# Reading an antibody interface with glycine cleavage system protein H

The target is glycine cleavage system protein H from Bacteroidota: MKNKESGAKDLYYTKDHEWIDFQGSVAYVGISHFKLTGFKEIQQVIFNDLTGFKQKGESIAAIKYNDYQVEVTMPVDGKMVKVNTDLLYGNQNLLLNHAETIGWVALIAPSQPFERNDLLLPKQYQMNGKSKYAK

The starting antibody Fv, numbered sequentially along each chain, is: VH: EVQLVQSGAEVKKPGSSVKVSCKASGGSSNNYDISWVRQAPGQGLEWMGVIKISEGTKNYAQKFQGRVTITADESTSTAYMELSSLRSEDTAVYYCAREDEFSVGLYFAYWGQGTLVTVSS VL: NFMLTQPHSVSESPGKTVTISCTRSSGSTVKSAVQWYQQRPGSAPTTVIYEDNKRPSGVPDRFSGSIDSSSNSASLTISGLKTEDEADYYCQSLDFKNNVQVFGGGTKLTVL

Predicted structure:
Amino acid sequence: MKNKESGAKDLYYTKDHEWIDFQGSVAYVGISHFKLTGFKEIQQVIFNDLTGFKQKGESIAAIKYNDYQVEVTMPVDGKMVKVNTDLLYGNQNLLLNHAETIGWVALIAPSQPFERNDLLLPKQYQMNGKSKYAK
Amino acid sequence: EVQLVQSGAEVKKPGSSVKVSCKASGGSSNNYDISWVRQAPGQGLEWMGVIKISEGTKNYAQKFQGRVTITADESTSTAYMELSSLRSEDTAVYYCAREDEFSVGLYFAYWGQGTLVTVSS
Amino acid sequence: NFMLTQPHSVSESPGKTVTISCTRSSGSTVKSAVQWYQQRPGSAPTTVIYEDNKRPSGVPDRFSGSIDSSSNSASLTISGLKTEDEADYYCQSLDFKNNVQVFGGGTKLTVL
């Protein structure tokens, strides 16, 4: 879904620069801009393992620019529900310009949609030295 | 329920163009893709390209690159496929198809009725 | 680009079981979801299996899908064959590398 205004934000981060925005029993997953440090553009997004159970940390997509490649990983255990087809159809630079909004990567169904263990609140994520506002 | 209704059959001469429409009705969102798939007589299904209705983002199969133009009018929920420089080999039934809202497979849950385009001299 | 190869035709008697294969030429079938469509003569295709083994509402449970990673293939299995199952069947998967949808060549099922 391009519009994420379906309710109050329930937004968390991983140490690996994924964000997850819980929407009840499903959640949007994307990346923070820090994941793409050094990218001037995005040449390709490749999704992996579209079906089946996914463990936390399992790669769901690879993002490429020249010799740079980063993996987008599952923030929590779950299953994929939908991918953002803008990233397939030549609008993948949403990841550079709108990473934390319409540049989402996947919609997932977490195995435990009400648990927040090992996830960082936005303030905690910034304080761990990965924020652009660090110092 | 989602329905896809296509424009009527067309007879065209070689070298001309055809534009087929696909009007979507039903459903709760403009956040969907419309693909175009053709089928020559006695042949299999062949994917031509896709458009995301709300953004106009599109992608074409390499075979049709340069000859196909897929567009959309979000206000009328209508997608269009235009194929130029027609040849007899382009005689086919042209389908529009829409993905299901809740599937990662990007499968075609809804299909239009098909539009026969006949290219003959 | 990968190809999806299906047998040209299969036939079987009413009440029996048939399996239609869909073999992927490169990359892993497990990495991409596989869909199956039924097309009766003169009609648009309809979905019978999506995401390897799921059935849309209204598709009877005698239709099933599976993946065999050792042969890099998917299968559509139809048990308890009925004459109404006589149709063309297509597998389909997305090629994420080239961002294109790939259909198999189709299989004509004849119910004798």

Every gain, loss and unchanged outcome below, like every structure, is computed rather than measured.

## The VH and VL binding loops

Round 1. What happens with K to N at position 52 of VH, in CDR-H2?

Result: A large predicted loss against the starting design, which is the initial reference. VH K52 hydrogen-bonds to target T85 and forms a salt bridge with target D86. Asparagine is shorter and uncharged, so it probably cannot do the same, though the variant's modelled placement is too uncertain to tell.

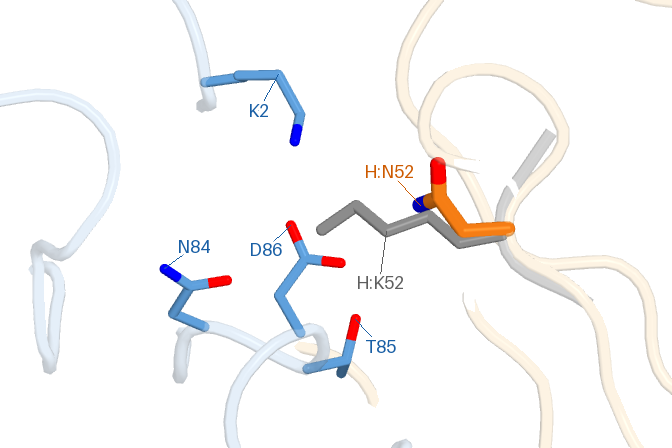
VH K to N at position 52, overlaid on the reference pose, with the old side chain gray, the new one orange and target K2, N84, T85 and D86 blue. Only one of the repeated predictions is pictured each time, with dashes for its possible hydrogen bonds; only those that persist from model to model count as bonds in the text.

Round 2. How does N to M at position 99 of VL, in CDR-L3, fare?

Result: It ranks far lower. VL N99 rests against target L88 and hydrogen-bonds to its backbone. No reliable pose emerges for the variant, but a methionine side chain cannot donate that bond, which may explain the loss.

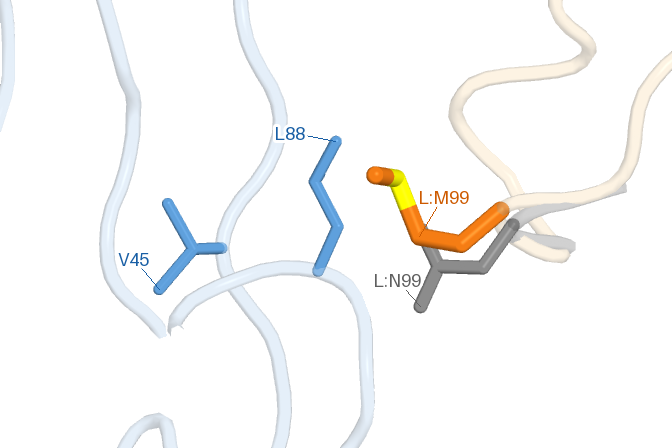
VL N to M at position 99, overlaid on the reference pose beside target V45 and L88.

Round 3. What about N to M at position 31 of VH, in CDR-H1?

Result: The variant is far inferior by the score. VH N31 only grazes target M1, K2 and K82, and the variant cannot be placed with confidence. Such faint contacts do not explain so large a drop.

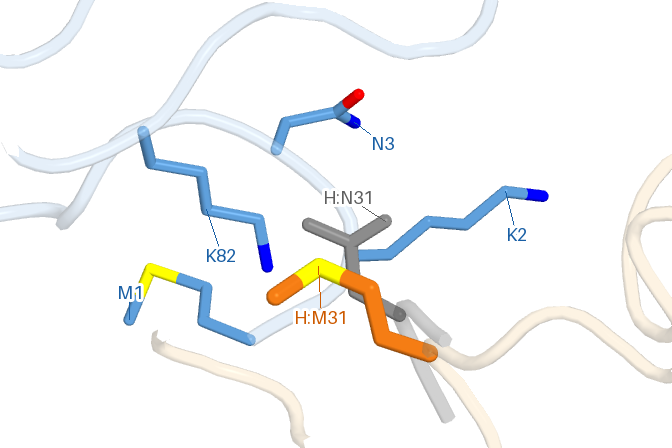
VH N to M at position 31, with target M1, K2, N3 and K82.

Round 4. What does N to F at position 99 of VL do?

Result: It is predicted to impair binding severely. The pose is again uncertain. Like methionine, phenylalanine adds hydrophobic bulk and lacks the amide that bonds to the backbone of target L88, suggesting that a compact polar group suits this spot.

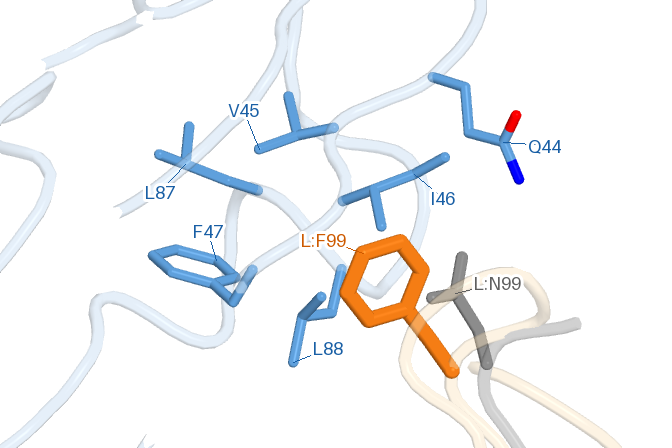
VL N to F at position 99, overlaid on the reference pose near target Q44, F47 and L88.

## Around target D86 and L88

Round 5. What follows from E to S at position 55 of VH, in CDR-H2?

Result: A predicted gain, and this variant becomes the reference. VH E55 holds a negative charge close to the negative target D86, whereas serine hydrogen-bonds to it. Trading repulsion for a bond is the likely benefit. VH T57 also engages target N91, while VH V104 loses contact with target K82 and VL D52 loses its bond to target T51.

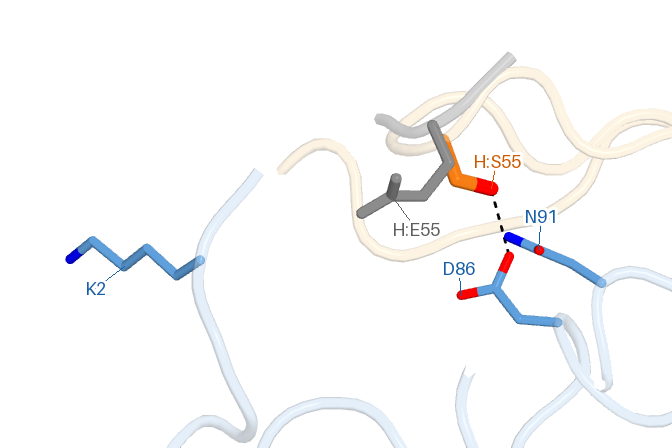
VH E to S at position 55, with target K2, D86 and N91.

Round 6. How does L to Y at position 94 of VL, in CDR-L3, compare?

Result: It ranks higher and is carried forward with VH S55. Leucine hardly reaches target L88, but the larger tyrosine lies against it, plausibly burying more hydrophobic surface. In CDR-H3, VH F102 meets target V81, VH S103 forms a backbone hydrogen bond with it, and VH V104 regains target K82. VH T57 lets go of target N91.

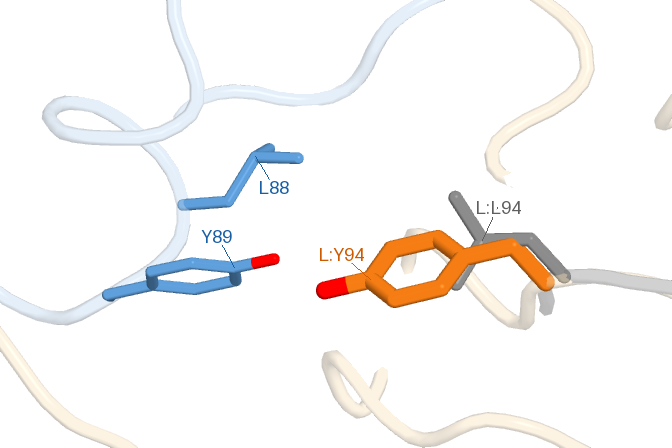
VL L to Y at position 94, with target L88 and Y89.

## CDR-H1 and CDR-H3 near target T85

Round 7. What is the effect of D to R at position 33 of VH, in CDR-H1?

Result: The variant ranks far below the reference. VH D33 hydrogen-bonds to target T85 and Y89. Arginine still bonds to T85 and adds a salt bridge to target D86, but the pose shifts. Although other contacts form, VH K52 loses its hydrogen bond to T85, and VH S55 and T57 lose theirs to D86. The long side chain seems to disrupt more than it supplies.

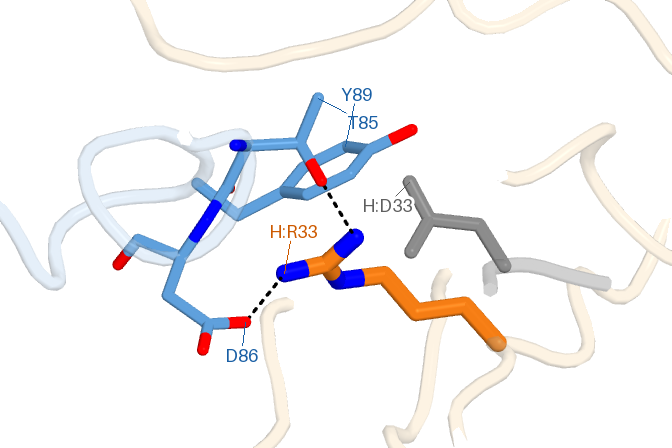
VH D to R at position 33, with target T85, D86 and Y89.

Round 8. Where does E to L at position 99 of VH, in CDR-H3, leave the design?

Result: It is superior by the score, and the substitution joins the reference. Glutamate only brushes target K82 and T85, and leucine only brushes target Y89, so direct contacts explain little. Removing a charge with no firm target partner may lower the cost of excluding water. VH T57 recovers target N91, while VH E101 loses a backbone bond to target K82 and VL E51 parts from target T51.

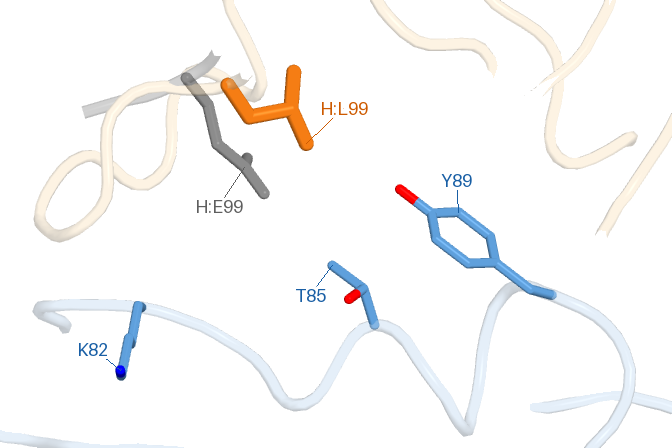
VH E to L at position 99, with target K82, T85 and Y89.

Round 9. What comes of D to E at position 33 of VH?

Result: A predicted loss. Glutamate keeps the hydrogen bonds and packing with target T85 and Y89, but its extra length may unsettle its neighbours. VH K52 gains a salt bridge to target D86 while leaving Y89, and VH T57 no longer rests against target N91. Together with round 7, this suggests that a short side chain fits best.

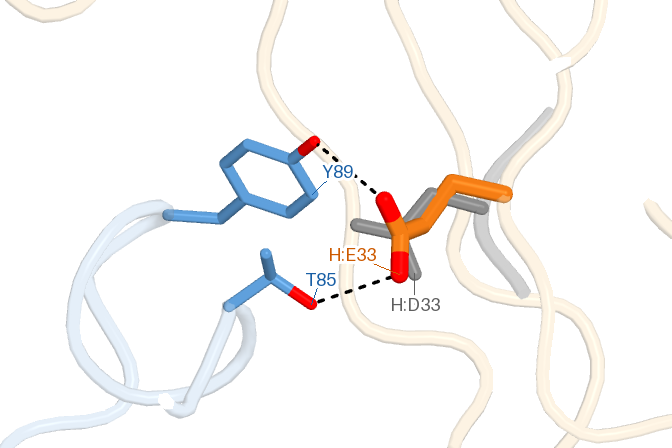
VH D to E at position 33, with target T85 and Y89.

Round 10. How does the design respond to L to T at position 106 of VH, in CDR-H3?

Result: The substitution is predicted to impair binding. Leucine lightly touches target T85 and L88, while threonine makes no lasting contact. VH K52 gains polar contacts, but packing is lost between VH F102 and target V81, VH T57 and target N91, and VL N99 and target L88. Leucine may therefore support the surrounding loops.

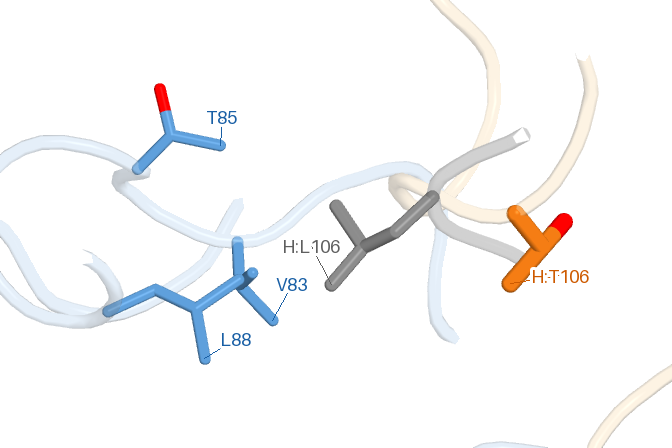
VH L to T at position 106, with target V83, T85 and L88.

## The VL side of the interface

Round 11. What happens with K to N at position 97 of VL, in CDR-L3?

Result: It ranks about level, so the reference stays. Both residues hydrogen-bond to target Q44 through their own backbone, which probably explains why the side chain matters little.

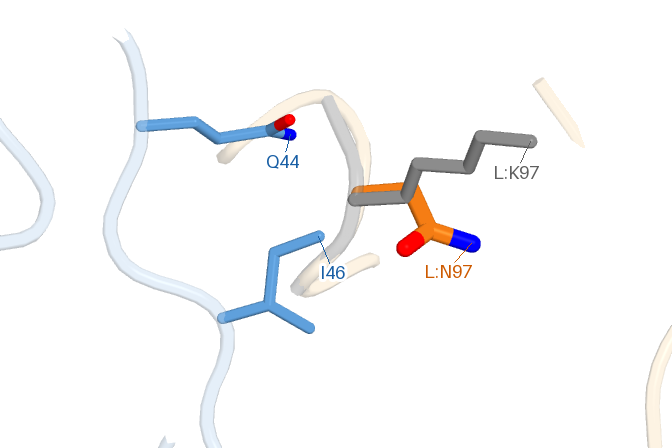
VL K to N at position 97, with target Q44 and I46.

Round 12. What does V to F at position 30 of VL, in CDR-L1, do?

Result: Essentially no predicted change, and valine is kept. Valine skims target F47, and phenylalanine finds no stable partner on the target. A larger hydrophobic group apparently adds nothing without a surface to cover.

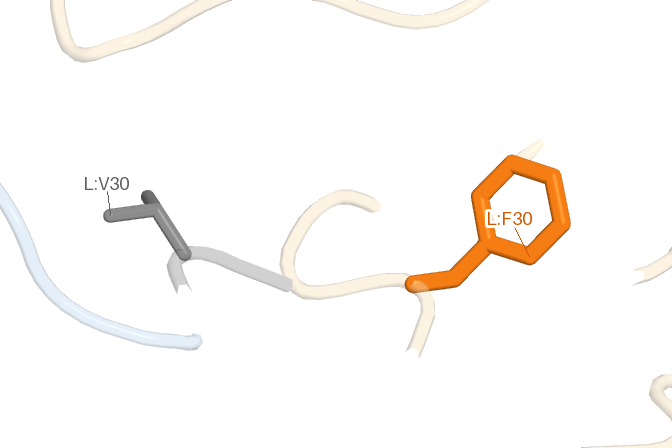
VL V to F at position 30, with the reference overlaid on the variant's pose and no target residue near enough to draw.

Round 13. How does N to F at position 99 of VL fare in the current reference?

Result: It is inferior by the score, by a smaller margin than in round 4. This time the ring can be placed, against target Q44 and L88, and the hydrogen bond to the L88 backbone is gone. VH K52 gains polar contacts with target N84 and D86, while VH T57 loses target N91. The new contacts apparently do not repay the lost ones.

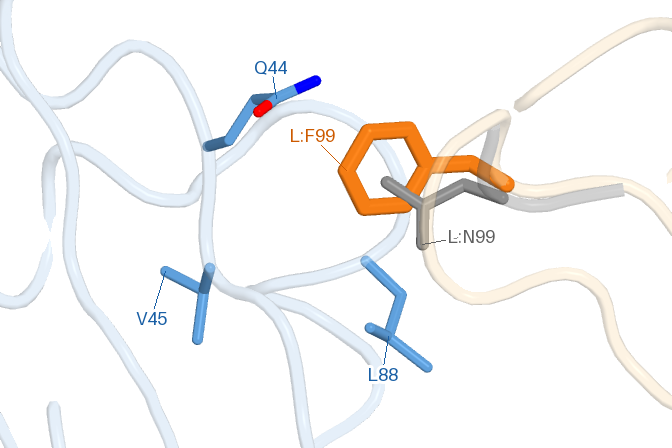
VL N to F at position 99, with target Q44, V45 and L88.

## The CDR-H2 loop

Round 14. What about S to E at position 54 of VH?

Result: The two designs rank about equally, and serine remains. Serine has only a glancing contact with target M1, and glutamate has no persistent one. Unlike at VH position 55, an acid here shows no close approach to target D86, which may be why it is tolerated.

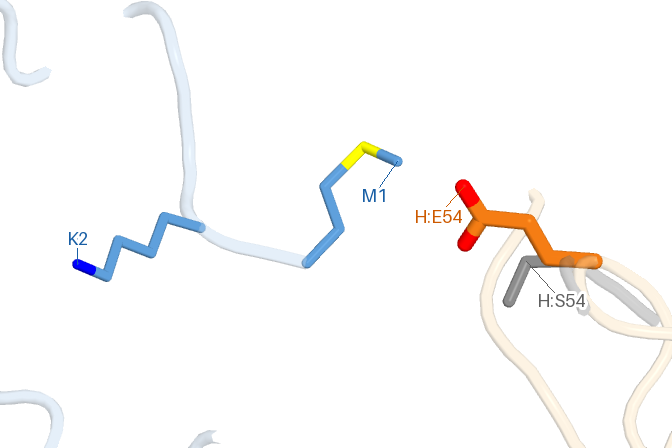
VH S to E at position 54, with target M1 and K2.

Round 15. What follows from K to W at position 52 of VH?

Result: A large predicted loss. Like lysine, tryptophan lies against target D86 and Y89, and it hydrogen-bonds to target T85, now at the backbone. However, VH D33 loses its bonds to T85 and Y89 and its packing with T85, probably crowded by the ring. Since asparagine also ranks far lower, the position seems to suit lysine's long, slender, charged side chain.

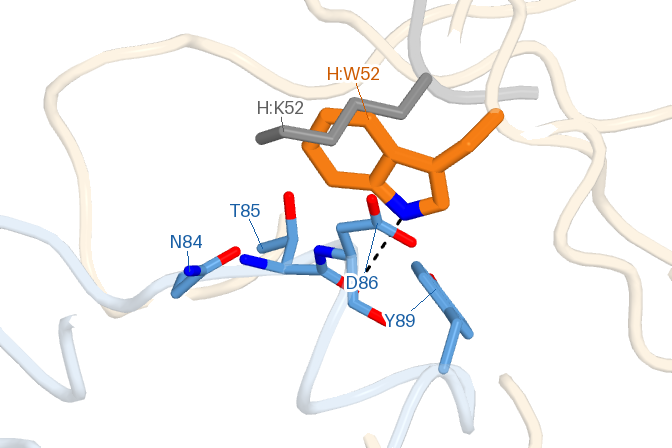
VH K to W at position 52, with target N84, T85, D86 and Y89.

## The whole interface

The best design is the reference from round 8, which ranks far higher than the start. It combines VH E to S at position 55, VL L to Y at position 94 and VH E to L at position 99.

Its sequence is: VH: EVQLVQSGAEVKKPGSSVKVSCKASGGSSNNYDISWVRQAPGQGLEWMGVIKISSGTKNYAQKFQGRVTITADESTSTAYMELSSLRSEDTAVYYCARLDEFSVGLYFAYWGQGTLVTVSS VL: NFMLTQPHSVSESPGKTVTISCTRSSGSTVKSAVQWYQQRPGSAPTTVIYEDNKRPSGVPDRFSGSIDSSSNSASLTISGLKTEDEADYYCQSYDFKNNVQVFGGGTKLTVL

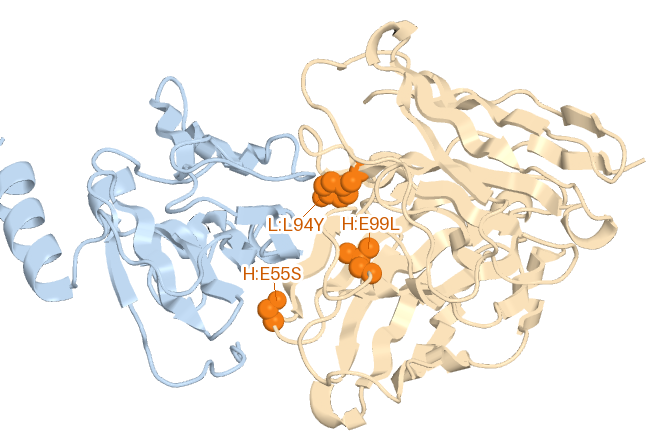
The final complex, with the target pale blue, the binder pale orange and the side chains that differ from the start as orange spheres.

The predictions favor a closely fitted polar network around target T85, D86 and Y89: a short acid at VH 33, lysine at VH 52 and a small neutral hydrogen-bonding residue at VH 55, alongside VH T57. At target L88, they favor tyrosine at VL 94 for packing and asparagine at VL 99 to bond with the backbone. Leucine is preferred at VH 99 and 106, despite little direct contact.

The modelled interface also rests on hydrophobic side chains that no round varies: VL F96 against target F47, L50 and L88, and VH F102 and V104 around target V81, where VH S103 pairs backbone to backbone.

The predictions disfavor an acid beside target D86 at VH 55, longer side chains at VH 33, asparagine or tryptophan at VH 52, hydrophobic replacements at VL 99, methionine at VH 31 and threonine at VH 106. On this target, a new contact is not expected to help much if it costs the hydrogen bonds already in place.